# Design review of a nanobody against a heavy-metal transporter from Bacilli

Target, a heavy-metal transporter or one domain of it: MMKYLQIVVIDGMNCSRCASKVRNALEAEPTVSVKIVDLARGTVTFDADSKLTLTFLNQLLKNTKYTVTRDISI

Starting nanobody: EVQLVESGGGLVKPGGSLRLSCAASGFTVSRHLMAWFRQAPGKEREFVSAIAPDGWTPYVDSVKGRFTISRDNAKNSLYLQMNSLRAEDTAVYYCAANIYDYSTGSPPMYWGQGTLVTVSS

Backbone model:
């Protein structure tokens, strides 16, 4: 199976509907599947067909208030 | 050579407990994202839990409070303590690792062969 699991820190997730908004923005990339959005910790766990860079992830989020600041799976 | 070998699966009654082990070789467990996935008969493989190098441990909601992921650096092993088991936890459980090789970029996840857990009365 050709999957790469990542956990990233995302700033800006301070609302009750942030989980669905972040999921939808990240899953605009068809290979991304979000597994967990942890609002209390500010993290998102997802997998994709390859490791995604912070630059690419932030391009997926560019029209939102959310910003990926760190990949804690490294 | 990277290897992940799961053990500890078996048949258990609802409400029971099992502890899964994953012996790793070819890399250092504490330096990598380690995870448990599971696959029930006829279903897609699903994420259960992970442990990041810094120690953060996300869990899917269906297992939160019942399962605990951990690692033992001296034994180079990953564990999943499963308590309060339910019939819906029946699946083959897979140990997985993201082993980043800087020279080759982002390799795919490495998987063990799985260990079967059956929860049945």
């Amino acid at each position: 199976m050709m999957k790469y699991l990542q956990i990233v820190v995302i700033d800006g997730m301070n609302c009750s509907r942030c989980a669905s908004k972040v999921r939808n923005a990240l899953e605009a990339e068809p290979t991304v599947s979000v597994k967990i959005v942890d609002l209390a910790r500010g993290t998102v766990t997802f997998d994709a067909d390859s490791k995604l860079t912070l630059t690419f992830l932030n391009q997926l989020l560019k029209n939102t208030k959310y910003t990926v600041t760190r990949d804690i799976s490294i | 050579e990277v290897q992940l070998v799961e053990s500890g699966g078996g048949l258990v009654k609802p409400g029971g407990s099992l502890r899964l082990s994953c012996a790793a070789s070819g890399f250092t467990v504490s330096r990598h994202l380690m995870a448990w996935f599971r696959q029930a008969p006829g279903k897609e493989r699903e994420f259960v839990s992970a442990i990041a190098p810094d120690g953060w441990t996300p869990y899917v909601d269906s297992v939160k409070g019942r399962f605990t992921i951990s690692r033992d650096n001296a034994k180079n092993s990953l564990y999943l303590q499963m308590n309060s088991l339910r019939a819906e936890d029946t699946a083959v459980y897979y140990c997985a690792a993201n082993i980043y090789d800087y020279s080759t970029g982002s390799p795919p996840m490495y998987w063990g062969q799985g260990t079967l857990v059956t929860v049945s009365s």

The site comprised target strand residues Y4, L5, I7, K35, I36, D38, T43 and T45, along with loop residues including M2, K3, R41, K51 and I72 to I74. The nanobody met it with all three CDR loops and with framework residues such as F47. Numbering is sequential along each chain.

All structures and outcomes were computed, not measured, with each effect drawn from a comparison of predicted interfaces. Each round modified the parent sequence, meaning the best design up to that point.

Round 1. Y100E in CDR3 left predicted binding about the same and was not kept. Packing against target K51 became a salt bridge, while binder S106 lost K51 and P108 lost target M2. The new charge pair may have offset the lost packing.

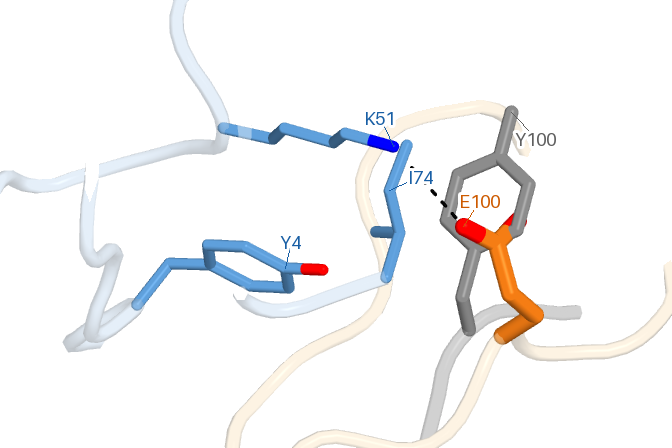
Y100E, with the old side chain in gray, the new one in orange, and target Y4, K51 and I74 in blue. In every panel, a dashed line is a polar contact in that particular model; the text goes by what most predictions agree on, which may be fewer bonds.

Round 2. N98M in CDR3 weakened the modelled interaction and was dropped. Asparagine had touched target Y4 and L5 and hydrogen-bonded to the L5 backbone, whereas methionine reached only Y4. The backbone bond between binder M109 and target K3 also disappeared, suggesting a looser hold along this stretch.

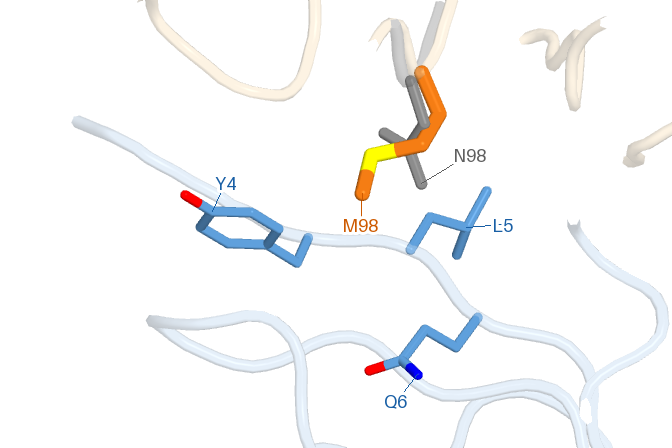
N98M beside target Y4, L5 and Q6.

Round 3. S106R in CDR3 gave a predicted loss, so the parent sequence stood. Serine had rested against target K51, but arginine found no stable partner, and other CDR3 contacts with target M2, K3 and K51 vanished. A long, positive side chain near a lysine may have unsettled the loop.

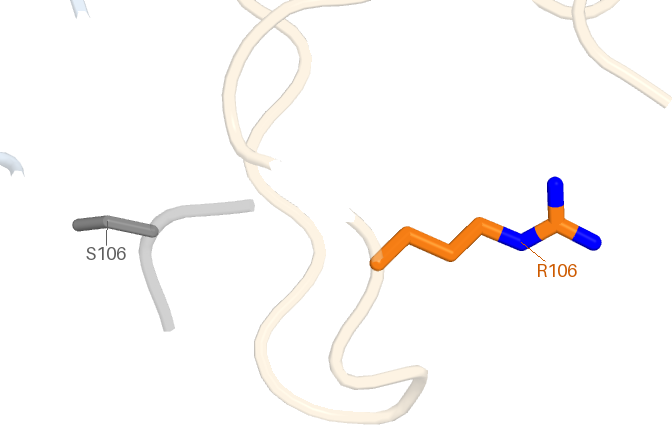
S106R, with the old binder laid onto the new pose and no target residue near enough to draw.

Round 4. A35V+Y100D made the nanobody far less likely to bind, by the model, and was discarded. A35 in CDR1 had only grazed target L5, and Y100 had lain against target K51. The variant could not be placed reliably, so neither the added bulk nor the added charge could be singled out.

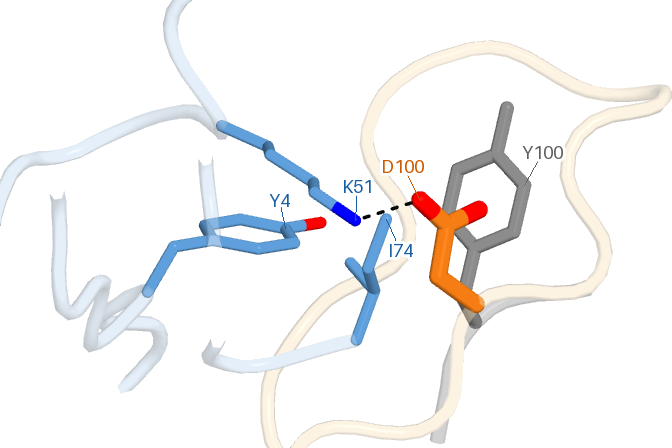
Y100D with target Y4, K51 and I74.

Round 5. W56F in CDR2 brought a predicted gain and entered the parent sequence. Phenylalanine kept tryptophan's contacts with target I7, R41 and I72, gave up D38, and packed against T43 instead of hydrogen-bonding to it. Binder S106 also reached target S50. The smaller ring perhaps fitted well enough to make that hydrogen bond dispensable.

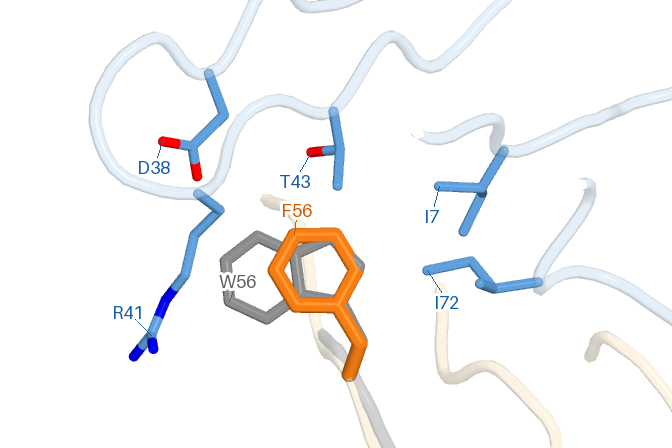
W56F among target I7, D38, R41, T43 and I72.

Round 6. N98K was predicted to destabilize the complex severely and was rejected. Asparagine had contacted target Y4 and the L5 backbone, but with lysine no dependable binding arrangement emerged. The cost of burying a charge against the strand was a plausible cause.

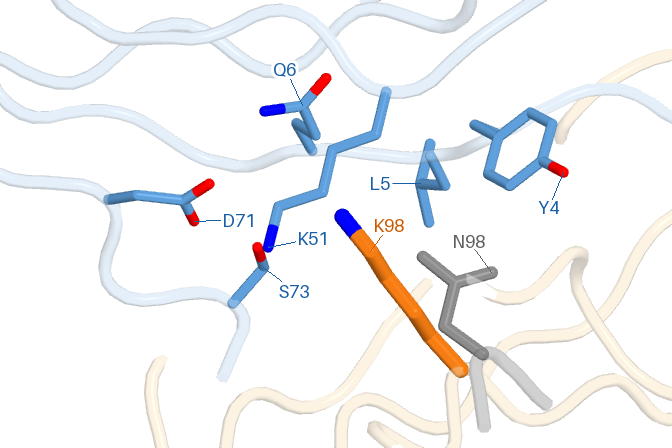
N98K with target Y4, L5, Q6, K51, D71 and S73.

Round 7. Y102L in CDR3 made no appreciable difference to predicted binding and was left out. Neither side chain held a lasting contact with the target, which probably explained the tolerance, although binder S106 lost target S50.

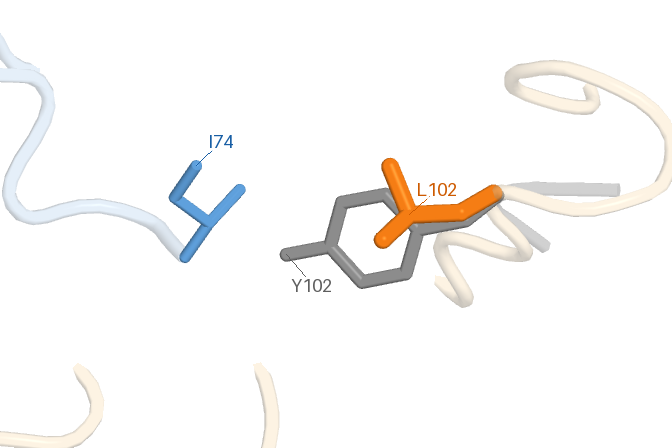
Y102L and target I74.

Round 8. N98K+Y102F produced a large predicted loss and was not adopted. As in round 6, a design that had bonded to the target L5 backbone gave way to one with no trustworthy placement. N98K alone had done as much, so the removal of a hydroxyl at the non-contacting position 102 need not have contributed.

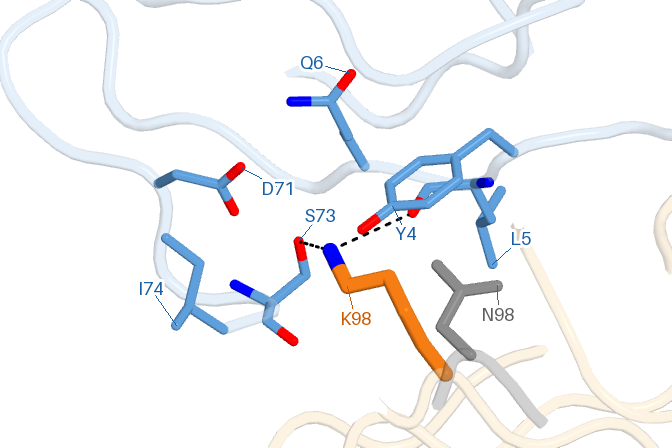
N98K near target Y4, L5, Q6, D71, S73 and I74.

Round 9. With L33I in CDR1, the modelled interaction got much weaker, and leucine stayed. Both isomers touched target L5, I7 and S73, and only the contact of binder S106 with target S50 was lost. The contacts did not explain so large an effect.

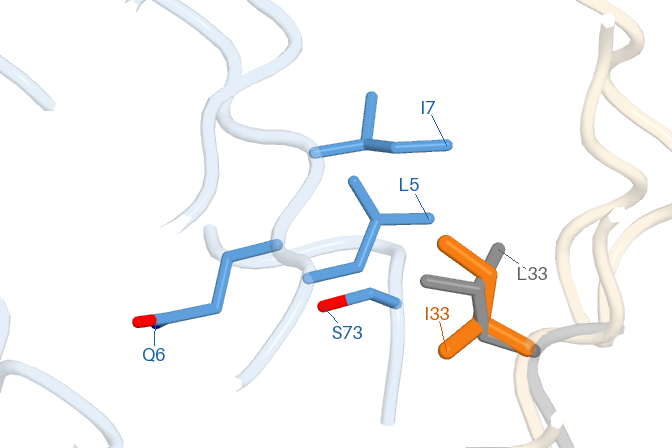
L33I against target L5, Q6, I7 and S73.

Round 10. L33S caused a large predicted loss and was set aside. Serine hydrogen-bonded to the target S73 backbone through both its own backbone and its side chain, but no longer reached L5 or I7. The polar bonds apparently could not replace leucine's particular hydrophobic fit.

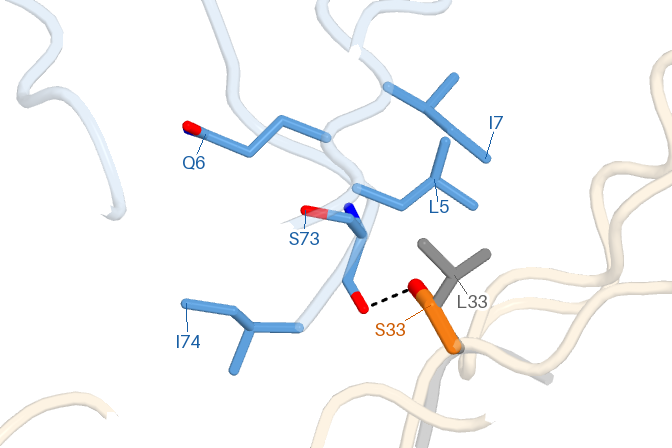
L33S with target L5, Q6, I7, S73 and I74.

Round 11. P58V in CDR2 strengthened the modelled interaction and was carried forward. Valine retained target I7 and added I36. Nearby, binder P53 gained target I74 and the binder T57 backbone bonded to target R41, though F56 lost I7. Removing proline's constraint may have let the loop settle against the target.

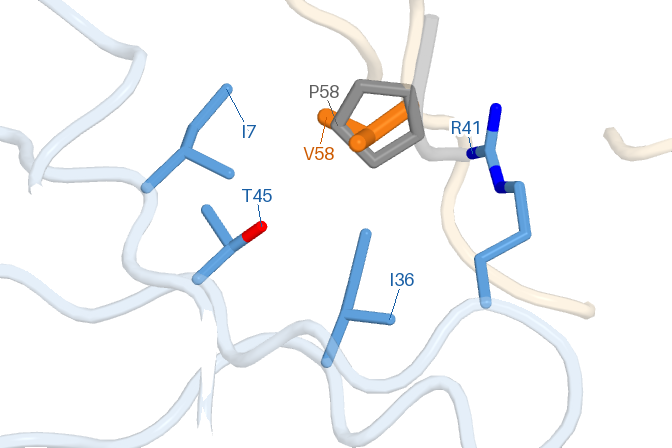
P58V beside target I7, I36, R41 and T45.

Round 12. V58P+S106R was less likely to bind, by the model, and the parent sequence was retained. The restored proline still touched target I7 and I36, but binder P53 lost target I74, and arginine gave up serine's contact with target S50. Both residues had been disfavored in earlier comparisons, so either could have contributed.

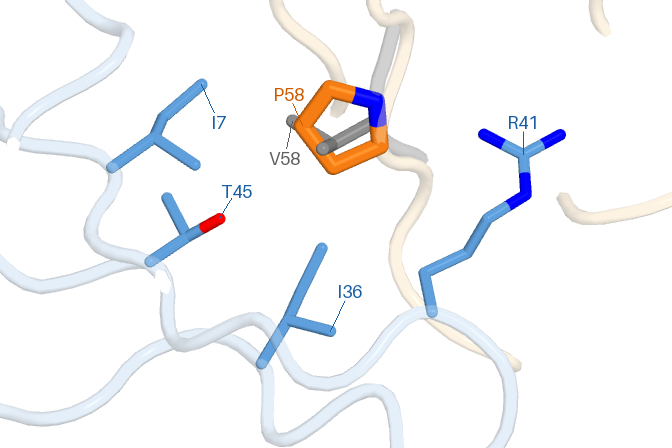
V58P beside target I7, I36, R41 and T45.

Round 13. M109T in CDR3 was predicted to destabilize the complex and was dropped. Methionine's packing on target K3 and L5 was exchanged for a hydrogen bond to the K3 backbone. The longer, flexible side chain seemed to suit this surface better.

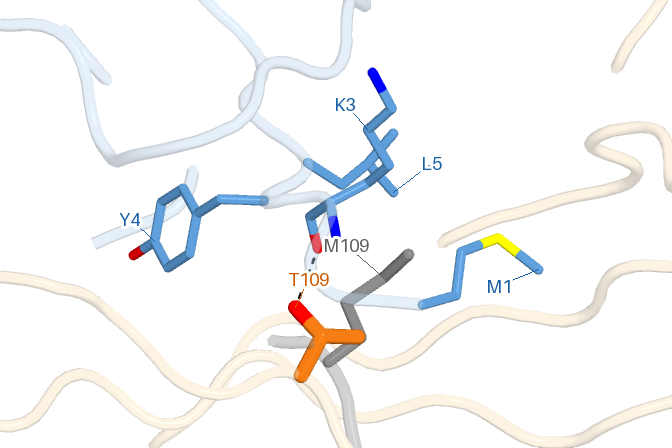
M109T with target M1, K3, Y4 and L5.

Round 14. T57E in CDR2 was neutral in the model and was not taken up. The hydrogen bond to target R41 survived, presumably because it came from the binder's backbone. Glutamate added no salt bridge, and binder M109 lost its packing on target K3.

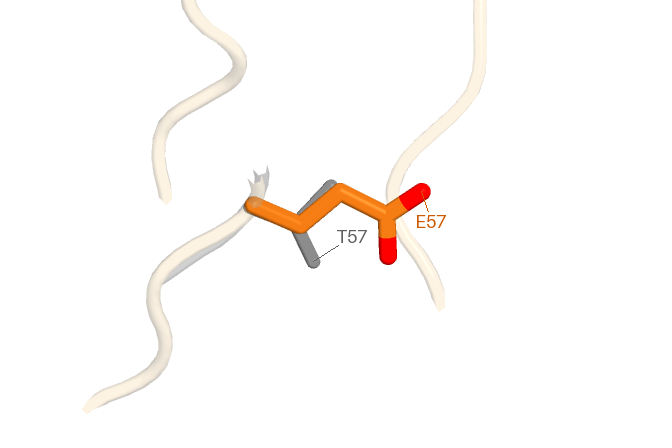
T57E, with no target residue near enough to draw.

Round 15. N98F+S106R was predicted to stabilize the complex, and both changes joined the parent sequence. F98 packed on target L5, giving up asparagine's Y4 contact and its bond to the L5 backbone. Binder Y100 took over that bond, and P108 reached Y4, while L33 lost target I7. R106 held no stable contact and had been unfavorable alone, making N98F the likelier source of the gain, though it was never tried separately.

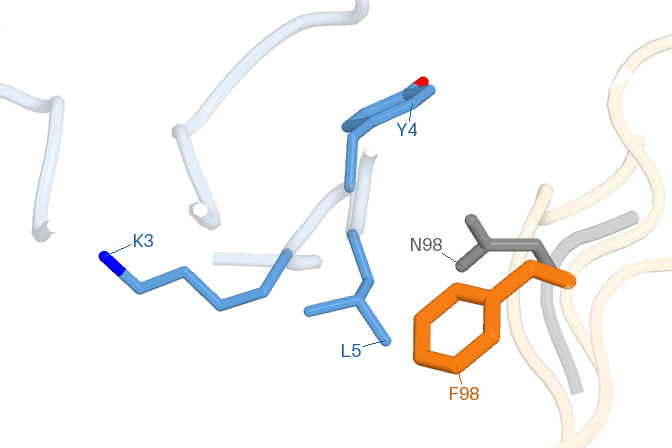
N98F against target K3, Y4 and L5.

Round 16. Y100P weakened the modelled interaction sharply and was rejected. Tyrosine had packed on target Y4 and K51 and bonded to the L5 backbone, and proline kept none of this. Position 100 had tolerated glutamate earlier, so either its role had grown beside F98 or proline distorted the loop, or possibly both.

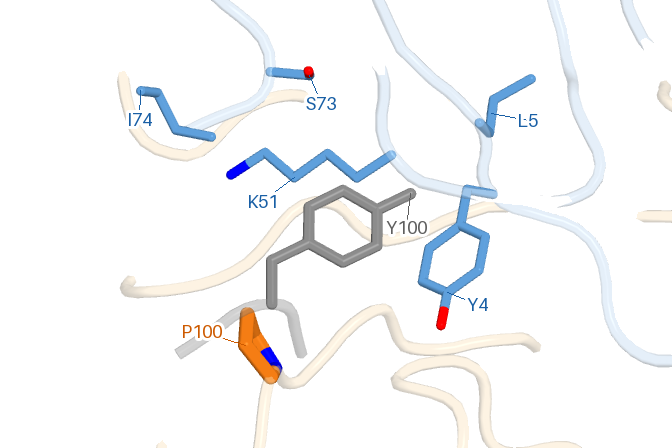
Y100P with target Y4, L5, K51, S73 and I74.

Round 17. Y59N+F98Y came out as a predicted loss and was not kept. Position 59 in CDR2 still only brushed target I36, and the ring at 98 still met target L5. Elsewhere, binder P53, Y100 and P108 lost target S73, K51 and M2, respectively. The effects of the added hydroxyl and the removed ring could not be separated.

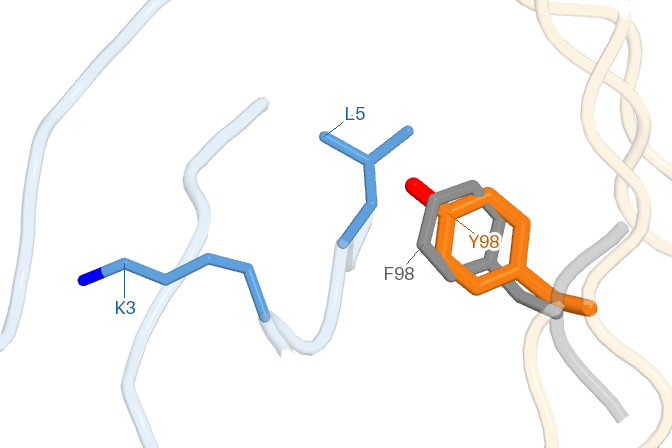
F98Y beside target K3 and L5.

Round 18. M109I made binding less likely, by the model, so methionine remained. Isoleucine still touched target K3, but neighboring binder P108 lost target M2. Like threonine, isoleucine branches close to the backbone, which may have suited this end of CDR3 poorly.

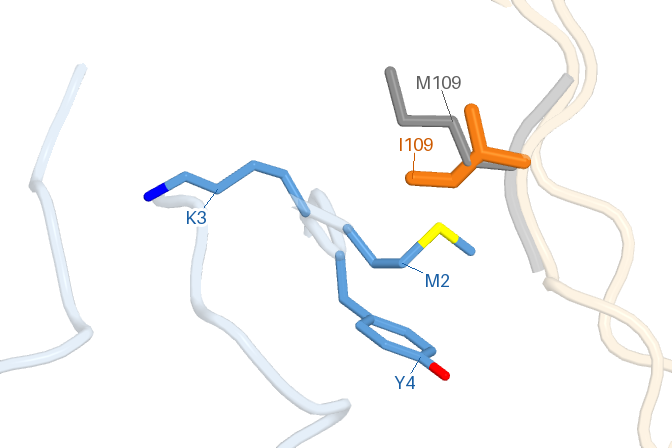
M109I with target M2, K3 and Y4.

The best design carried W56F+P58V+N98F+S106R. It showed a large predicted gain over the start, and its interface was modelled with confidence.

Final nanobody: EVQLVESGGGLVKPGGSLRLSCAASGFTVSRHLMAWFRQAPGKEREFVSAIAPDGFTVYVDSVKGRFTISRDNAKNSLYLQMNSLRAEDTAVYYCAAFIYDYSTGRPPMYWGQGTLVTVSS

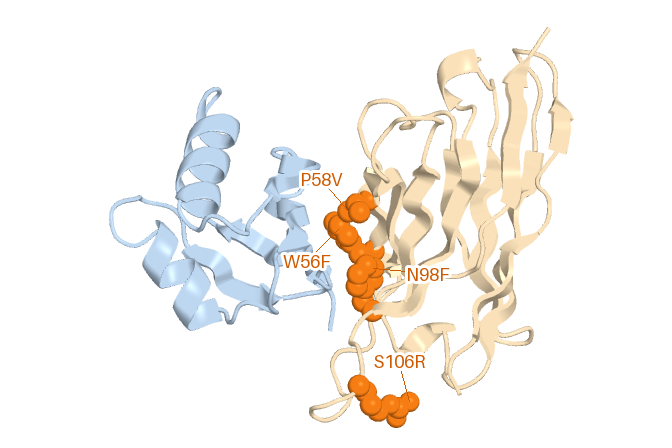
The final complex, with the target in pale blue, the binder in pale orange and the changed side chains as orange spheres.

The predictions favored closely fitting hydrophobic side chains over the target's strands. Binder L33, F47 and F98 gathered around target L5, V58 covered target I7 and I36, and F56 lay against target R41, T43 and I72. Leucine was preferred at 33, phenylalanine over tryptophan at 56, valine over proline at 58, and methionine at 109 beside target K3. Hydrogen bonds ran from binder Y100 to the target L5 backbone and from the backbone of binder 57 to target R41. Binder F47, P53 and P108 also made contacts but were never varied.

The predictions argued against lysine or methionine at binder position 98, proline at 100, isoleucine or serine at 33, and threonine or isoleucine at 109. R106 was carried along with no evidence of a benefit of its own. Trading packing for a salt bridge or hydrogen bond at 33, 100 or 109 never brought a predicted gain.